# Fitting a two-helix minibinder to ribosomal protein uS9c

A proline sits at the heart of this site on uS9c, a small ribosomal subunit protein from Bryopsidineae. Its ring lies where a loop gives way to a helix, with aromatic side chains on either side. Facing it is a 64-residue minibinder made of two helices and a connecting loop.

Target: MLSKIGRRKTAIANVLIYEGNGEIVINDLDLETYMQYNPFCIHLINKPFSILGLEGKYRTIIKVSGGGLVGQAEASLLAVARVLEKLNPSYRLILKNKGYLTQNAREKERRKYGLKKARKAPQFSKR

Starting binder: GEELSPEEYEREERKGDVRFFARGAKRAEENKGKLTPEQIAENERHIERFREEYAEEYRDVYAE

All complexes here are computer models, so every outcome is a prediction rather than a measurement. Each variant carries substitutions in the binder and is compared with the reference, the best design up to that point.

## Variant 1

Problem: What does His46Asn/Glu53Asp do to the starting design?

Solution: It ranks lower. In the binder's second helix, His46 hydrogen-bonds to target Asn38 and leans on target Phe40. The smaller asparagine keeps only the Phe40 contact. Position 53 has no lasting contact either way, so the missing bond is a plausible cost.

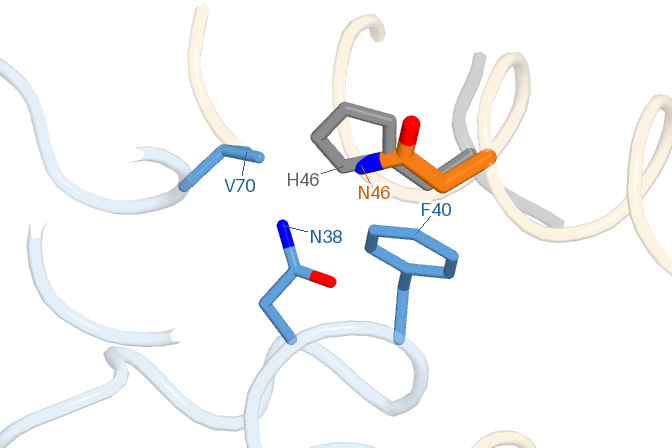
His46Asn near target Asn38, Phe40 and Val70, with the old side chain gray, the new one orange and the target's residues blue. Throughout, dashed lines are the polar contacts of just the one model drawn; the text counts only contacts that most of the models share.

## Variant 2

Problem: How do two first-helix tyrosines, Ala25Tyr/Asn31Tyr, fare?

Solution: The variant ranks far lower and cannot be placed reliably. Binder Ala25 grazes target Pro39, and binder Asn31 rests against target Tyr37. Either large ring might crowd this stretch.

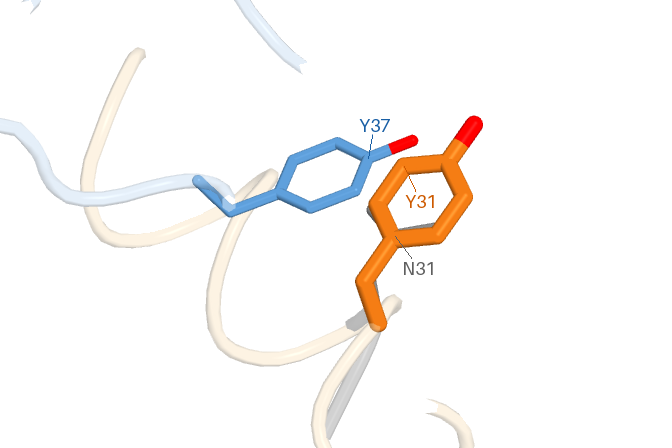
Asn31Tyr beside target Tyr37, overlaid on the earlier pose.

## Variant 3

Problem: What follows from Arg14Met/Glu56Met?

Solution: A lower rank. Neither original residue holds a target contact. Binder Met14 now reaches target Arg111, Met56 stays clear, and the binder moves, bringing its His46 closer against target Asn38. These added contacts do not explain the drop.

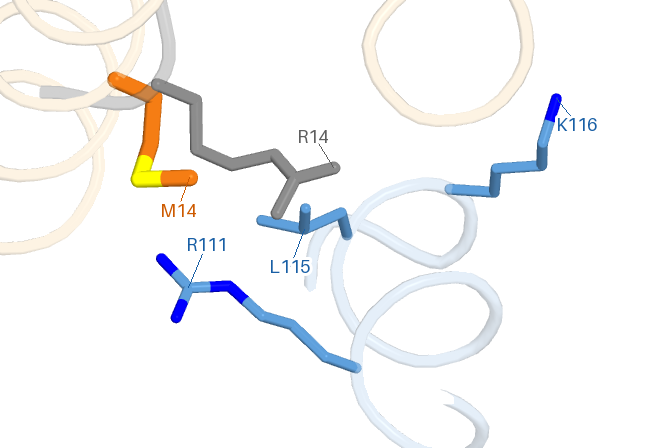
Arg14Met with target Arg111, Leu115 and Lys116.

## Variant 4

Problem: Where does Phe20Tyr/Arg59Asn land?

Solution: It ranks lower. Binder Phe20 lies against Ile42, His43 and Asn46 of the target helix. Tyrosine preserves all three contacts and adds a hydrogen bond to that asparagine, while position 59 stays off the interface. The bond may not repay stripping water from a hydroxyl, or losing Arg59 may matter indirectly.

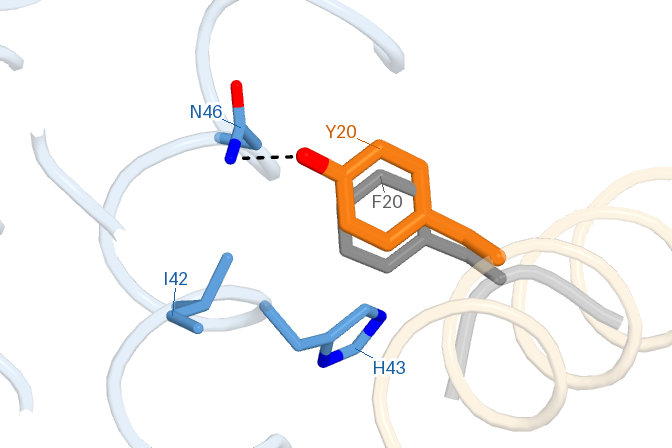
Phe20Tyr against target Ile42, His43 and Asn46.

## Variant 5

Problem: Does Arg11Ile/Glu53Asn change anything?

Solution: The rank is about level, although the binder settles differently. Neither position engages the target consistently, before or after.

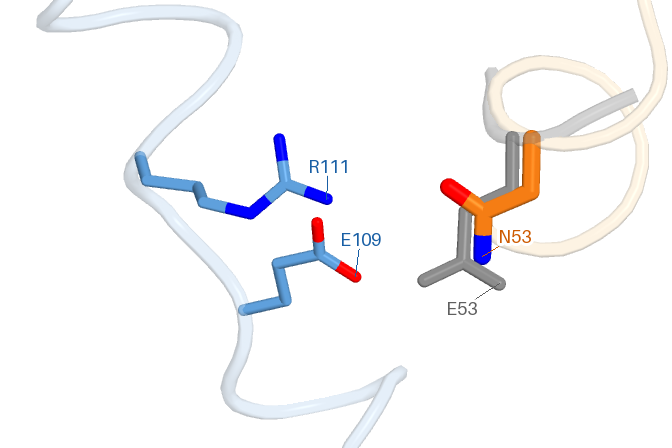
Glu53Asn with target Glu109 and Arg111.

## Variant 6

Problem: What about replacing two arginines, with Arg14Gln/Arg59Met?

Solution: This ranks lower, and the contacts offer no reason, since neither position has a stable one. Removing two positive charges from an acidic binder could affect its helices or its overall electrostatics.

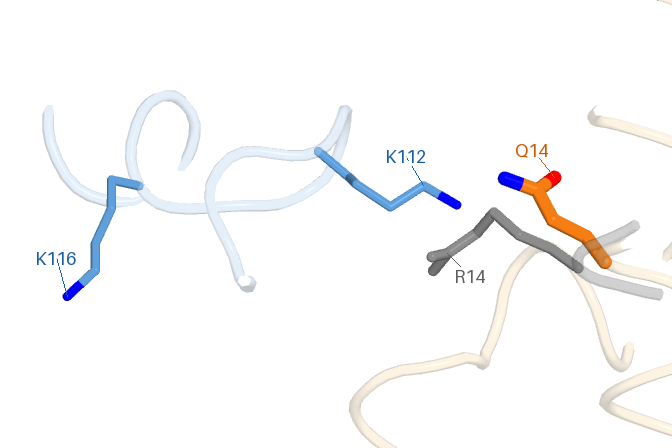
Arg14Gln with target Lys112 and Lys116.

## Variant 7

Problem: How does the first helix take Phe21Val/Gly24Tyr?

Solution: The variant ranks higher and becomes the reference. Binder Phe21 covers target Pro39, Phe40 and His43, whereas valine reaches only His43. One turn along, Gly24 only skims target Tyr37 and Pro39, but tyrosine lies against target Glu32, Pro39 and Ile42.

The binder repositions, with its aromatic ring effectively moved along the helix. Aromatic faces pair well with proline, and replacing glycine generally steadies a helix. Both effects may help, though neither substitution is tested alone.

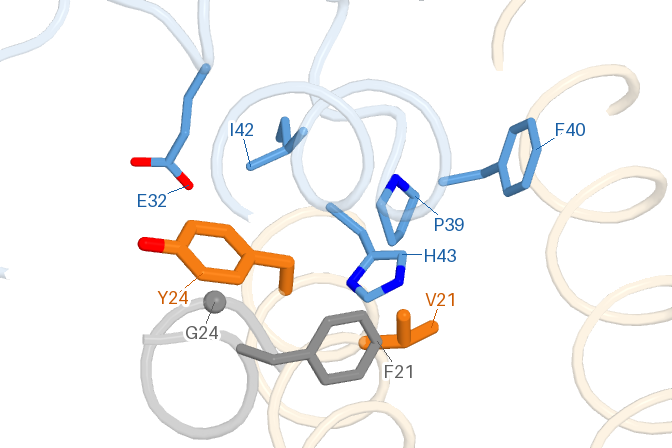
Gly24Tyr and Phe21Val with target Glu32, Pro39, Phe40, Ile42 and His43.

## Variant 8

Problem: What happens with Glu10Trp/Phe50Gln?

Solution: It ranks far lower. Binder Glu10 only brushes target Lys98, while tryptophan meets target Ile51, Lys98 and Leu115. Binder Phe50 sits marginally by target Phe40 and His43; glutamine hydrogen-bonds to target Asn38 and touches Phe40 and Val70.

The binder shifts, gaining contacts around target Pro39 and Phe40. However, its Asn43 lets go of target Asn38, and its Arg27 no longer rests on target Glu32. Those losses may outweigh the gains.

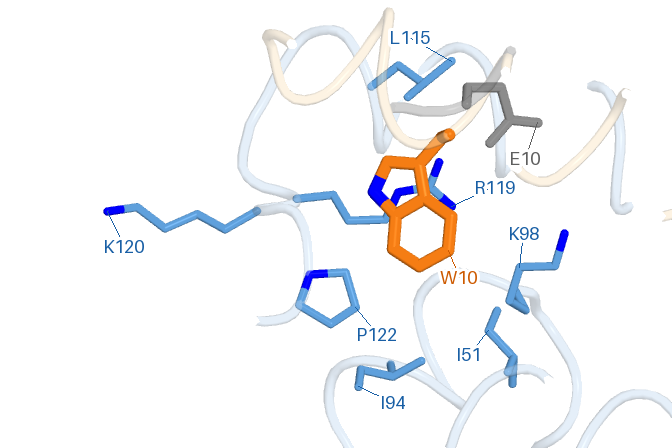
Glu10Trp with target Ile51, Lys98 and Leu115 among its neighbors.

## Variant 9

Problem: What comes of Ala28Met/His46Asn?

Solution: It ranks higher, and both substitutions are carried forward. Binder Met28 keeps alanine's contact with target Tyr37, offering the ring a longer, flexible nonpolar chain. Binder Asn46 gives up histidine's contact with target Val70 but retains Phe40 and, unlike in variant 1, the hydrogen bond to Asn38. The binder also moves, easing its Asp17 off target Lys47.

Asparagine's value at this position seems to depend on its surroundings, though methionine could account for the gain.

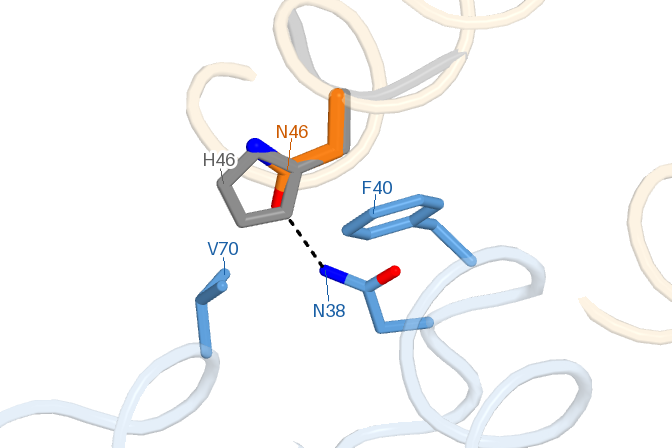
His46Asn near target Asn38, Phe40 and Val70, with the old binder overlaid on the new pose.

## Variant 10

Problem: How does the second helix respond to Glu53Tyr/Glu56Thr?

Solution: The rank falls far lower, and the binder's placement becomes uncertain. Neither glutamate has a persistent target contact to lose. Tyrosine's bulk or threonine's weak helix preference could be responsible.

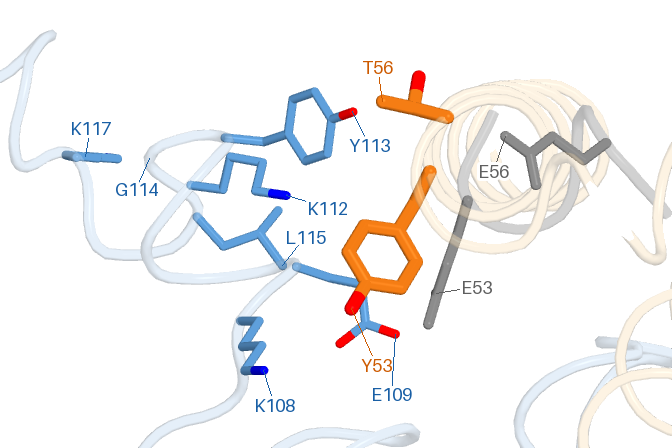
Glu53Tyr and Glu56Thr with target residues including Lys108, Glu109, Lys112 and Tyr113.

## Variant 11

Problem: What is the effect of Ala25Ser/Gln39Arg?

Solution: This pair ranks higher and gives a new reference. Binder Ser25 grazes target Pro39 just as alanine does. In the second helix, binder Arg39 keeps glutamine's contact with target Gln36 and extends to target Leu69. Binder Asp17 also settles back against target Lys47.

Arginine's long stem can lie against leucine while its charge stays in water. That is a likely benefit, although serine may contribute.

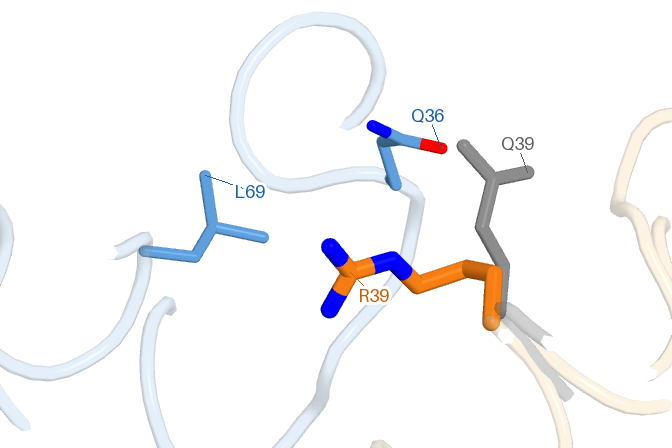
Gln39Arg with target Gln36 and Leu69.

## Variant 12

Problem: How does Glu10Ile/Leu35Ile compare?

Solution: It ranks lower. Binder Ile10 loses glutamate's slight contact with target Lys98. In the binder's loop, Ile35 keeps leucine's contact with target Gln36 and adds Tyr37. Removing an acid near lysine, or branching close to the loop backbone, may cost more than that contact returns.

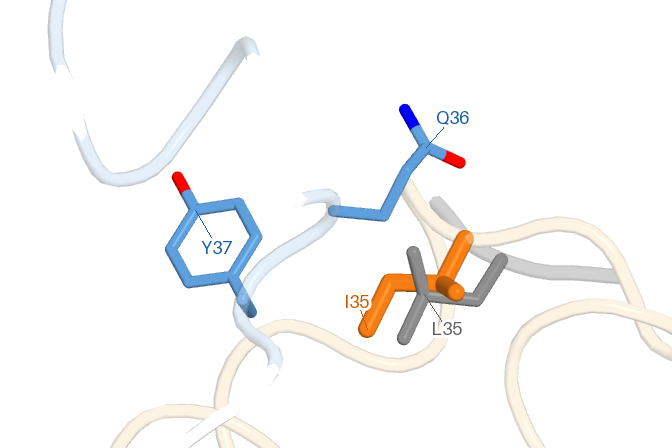
Leu35Ile beside target Gln36 and Tyr37.

## Variant 13

Problem: What does Arg39Lys/Glu56Leu bring?

Solution: A far lower rank, with no dependable model of the complex. Lysine keeps the charge but lacks the reach and flat tip of binder Arg39, which spans target Gln36 and Leu69. Yet Glu56, despite lying off the interface, has now been replaced in three lower-ranking variants, so either change could matter.

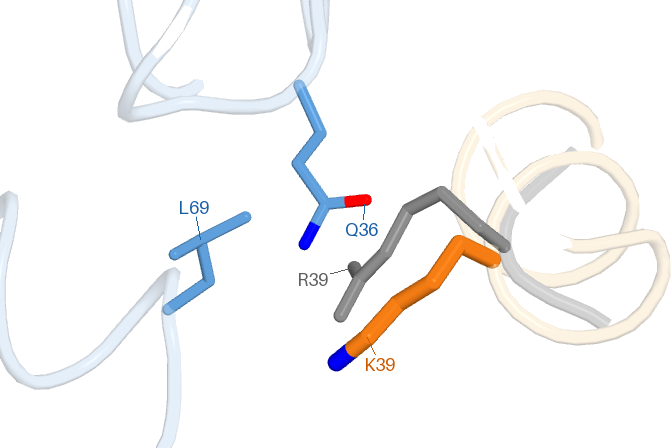
Arg39Lys near target Gln36 and Leu69, overlaid on the earlier pose.

## Variant 14

Problem: What if two acids are shortened, with Glu10Asp/Glu53Asp?

Solution: The rank is essentially unchanged, and the reference stays. Binder Asp10 turns a glancing contact with target Lys98 into a salt bridge, binder Glu13 draws against target Lys47, and position 53 remains free. Exposed salt bridges compete with water, which may explain the lack of gain.

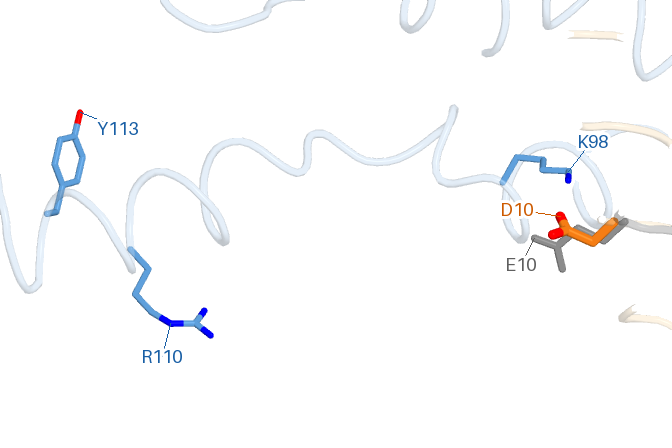
Glu10Asp with target Lys98, Arg110 and Tyr113.

## Variant 15

Problem: Where does Asn31Asp/Phe50Tyr leave the design?

Solution: It ranks far lower, without a trustworthy binding position. In the reference, binder Asn31 touches target Tyr37 and binder Phe50 rests on target Phe40. Aspartate may be repelled by target Glu32, or tyrosine's hydroxyl may fit poorly by the aromatic patch.

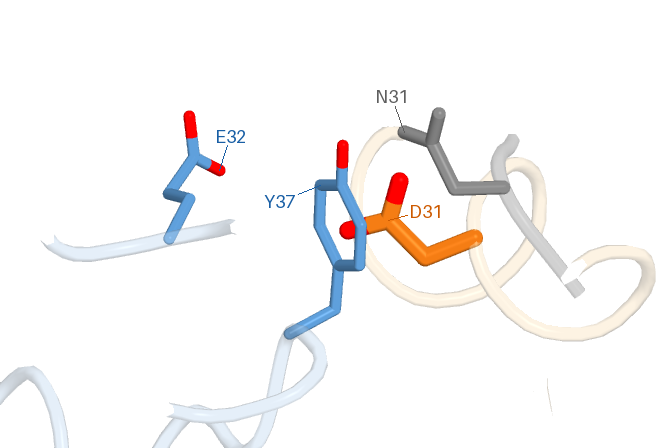
Asn31Asp near target Glu32 and Tyr37, overlaid on the earlier pose.

## Variant 16

Problem: And the charge changes of Glu13Arg/Phe50Asp?

Solution: These rank far lower, leaving the complex ill-defined. Binder Glu13 forms salt bridges with target Lys47 and Lys98, which arginine would probably repel. Aspartate at 50 also offers target Phe40 a charge in place of a ring.

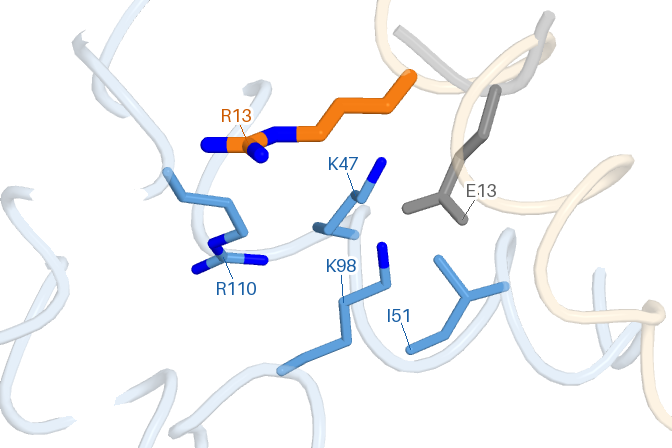
Glu13Arg with target Lys47, Ile51, Lys98 and Arg110, overlaid on the earlier pose.

## Variant 17

Problem: How does Glu10Asp/Leu35Phe do?

Solution: Far lower is where it ranks, and no convincing arrangement emerges. Binder Asp10, near target Lys98, was tolerated in variant 14, so suspicion falls on Phe35. A rigid ring may not fit where the loop's leucine meets target Gln36.

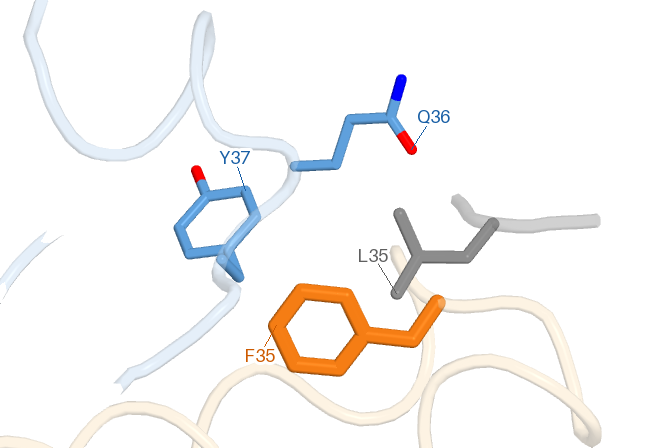
Leu35Phe beside target Gln36 and Tyr37.

## Variant 18

Problem: What results from Asp17Thr/Met28Tyr?

Solution: The design ranks far lower and has no reliable placement. Binder Asp17 lies against target His43 and Lys47, forming a salt bridge with the lysine that threonine cannot replace. Binder Met28 fits against target Tyr37 and Pro39, where tyrosine may be too rigid.

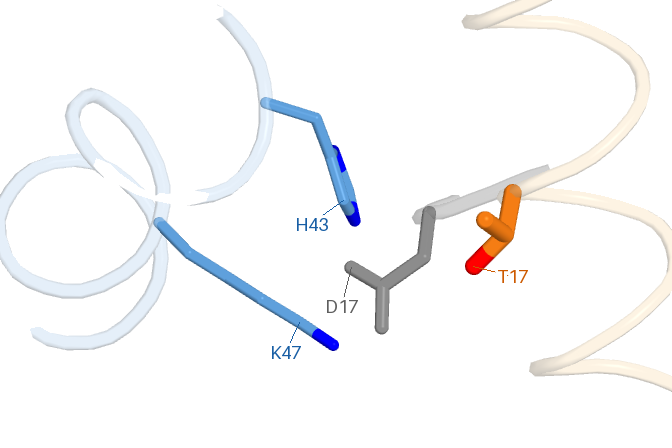
Asp17Thr with target His43 and Lys47.

## Variant 19

Problem: How do two glutamates, Arg39Glu/Asn46Glu, fare?

Solution: They rank far lower, with the binder's position unresolved. Glutamate is shorter than binder Arg39 and may miss target Leu69. Replacing binder Asn46, it puts a charge beside target Phe40 and cannot donate a hydrogen bond to target Asn38. Either could be costly.

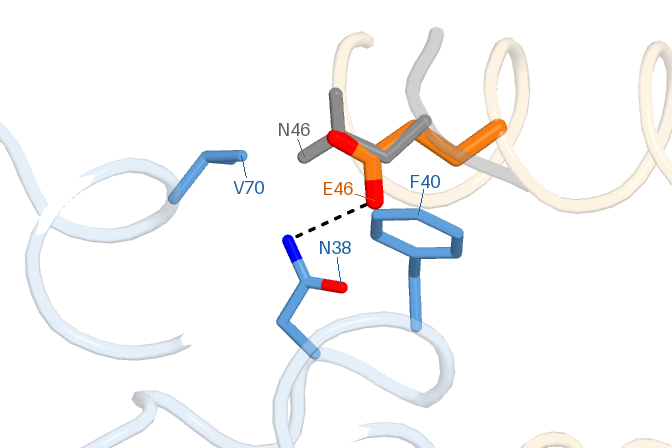
Asn46Glu with target Asn38, Phe40 and Val70.

## What this target wants

The best design is variant 11, carrying Phe21Val/Gly24Tyr/Ala25Ser/Ala28Met/Gln39Arg/His46Asn. It ranks far higher than the start, and its interface is predicted with confidence.

Final binder: GEELSPEEYEREERKGDVRFVARYSKRMEENKGKLTPERIAENERNIERFREEYAEEYRDVYAE

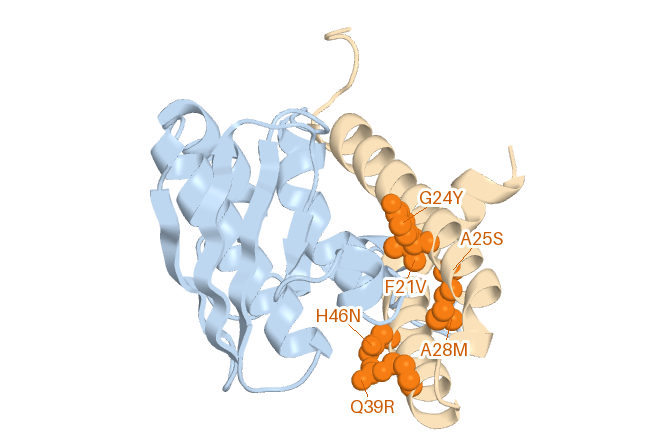
The final complex, with the target pale blue, the binder pale orange and the side chains that differ from the start as orange spheres.

Along the binder's first helix, the predictions favor acids at 13 and 17 facing target Lys47, with 13 also reaching Lys98. They favor Phe20 against target Ile42 and His43, and a compact Val21 paired with Tyr24 over target Pro39. Binder Arg27 pairs with target Glu32, while flexible Met28 and neutral Asn31 meet target Tyr37.

In the binder's loop and second helix, the models favor Leu35 and a long Arg39 at target Gln36, the arginine extending to Leu69. Binder Asn43 and Asn46 hydrogen-bond to target Asn38, with Asn43 also bonding to the Gln36 backbone. Nonpolar Ile47 and Phe50 cover target Pro39 and Phe40.

The predictions discourage a positive charge facing the target's lysines, added aromatic bulk at binder positions 25, 28, 31 and 35, and new acids at 31, 39, 46 and 50. They also suggest caution with binder Arg14, Glu56 and Arg59, despite their lack of contacts. Because substitutions come in pairs, these preferences remain inferences, and extra contacts alone do not assure a higher rank.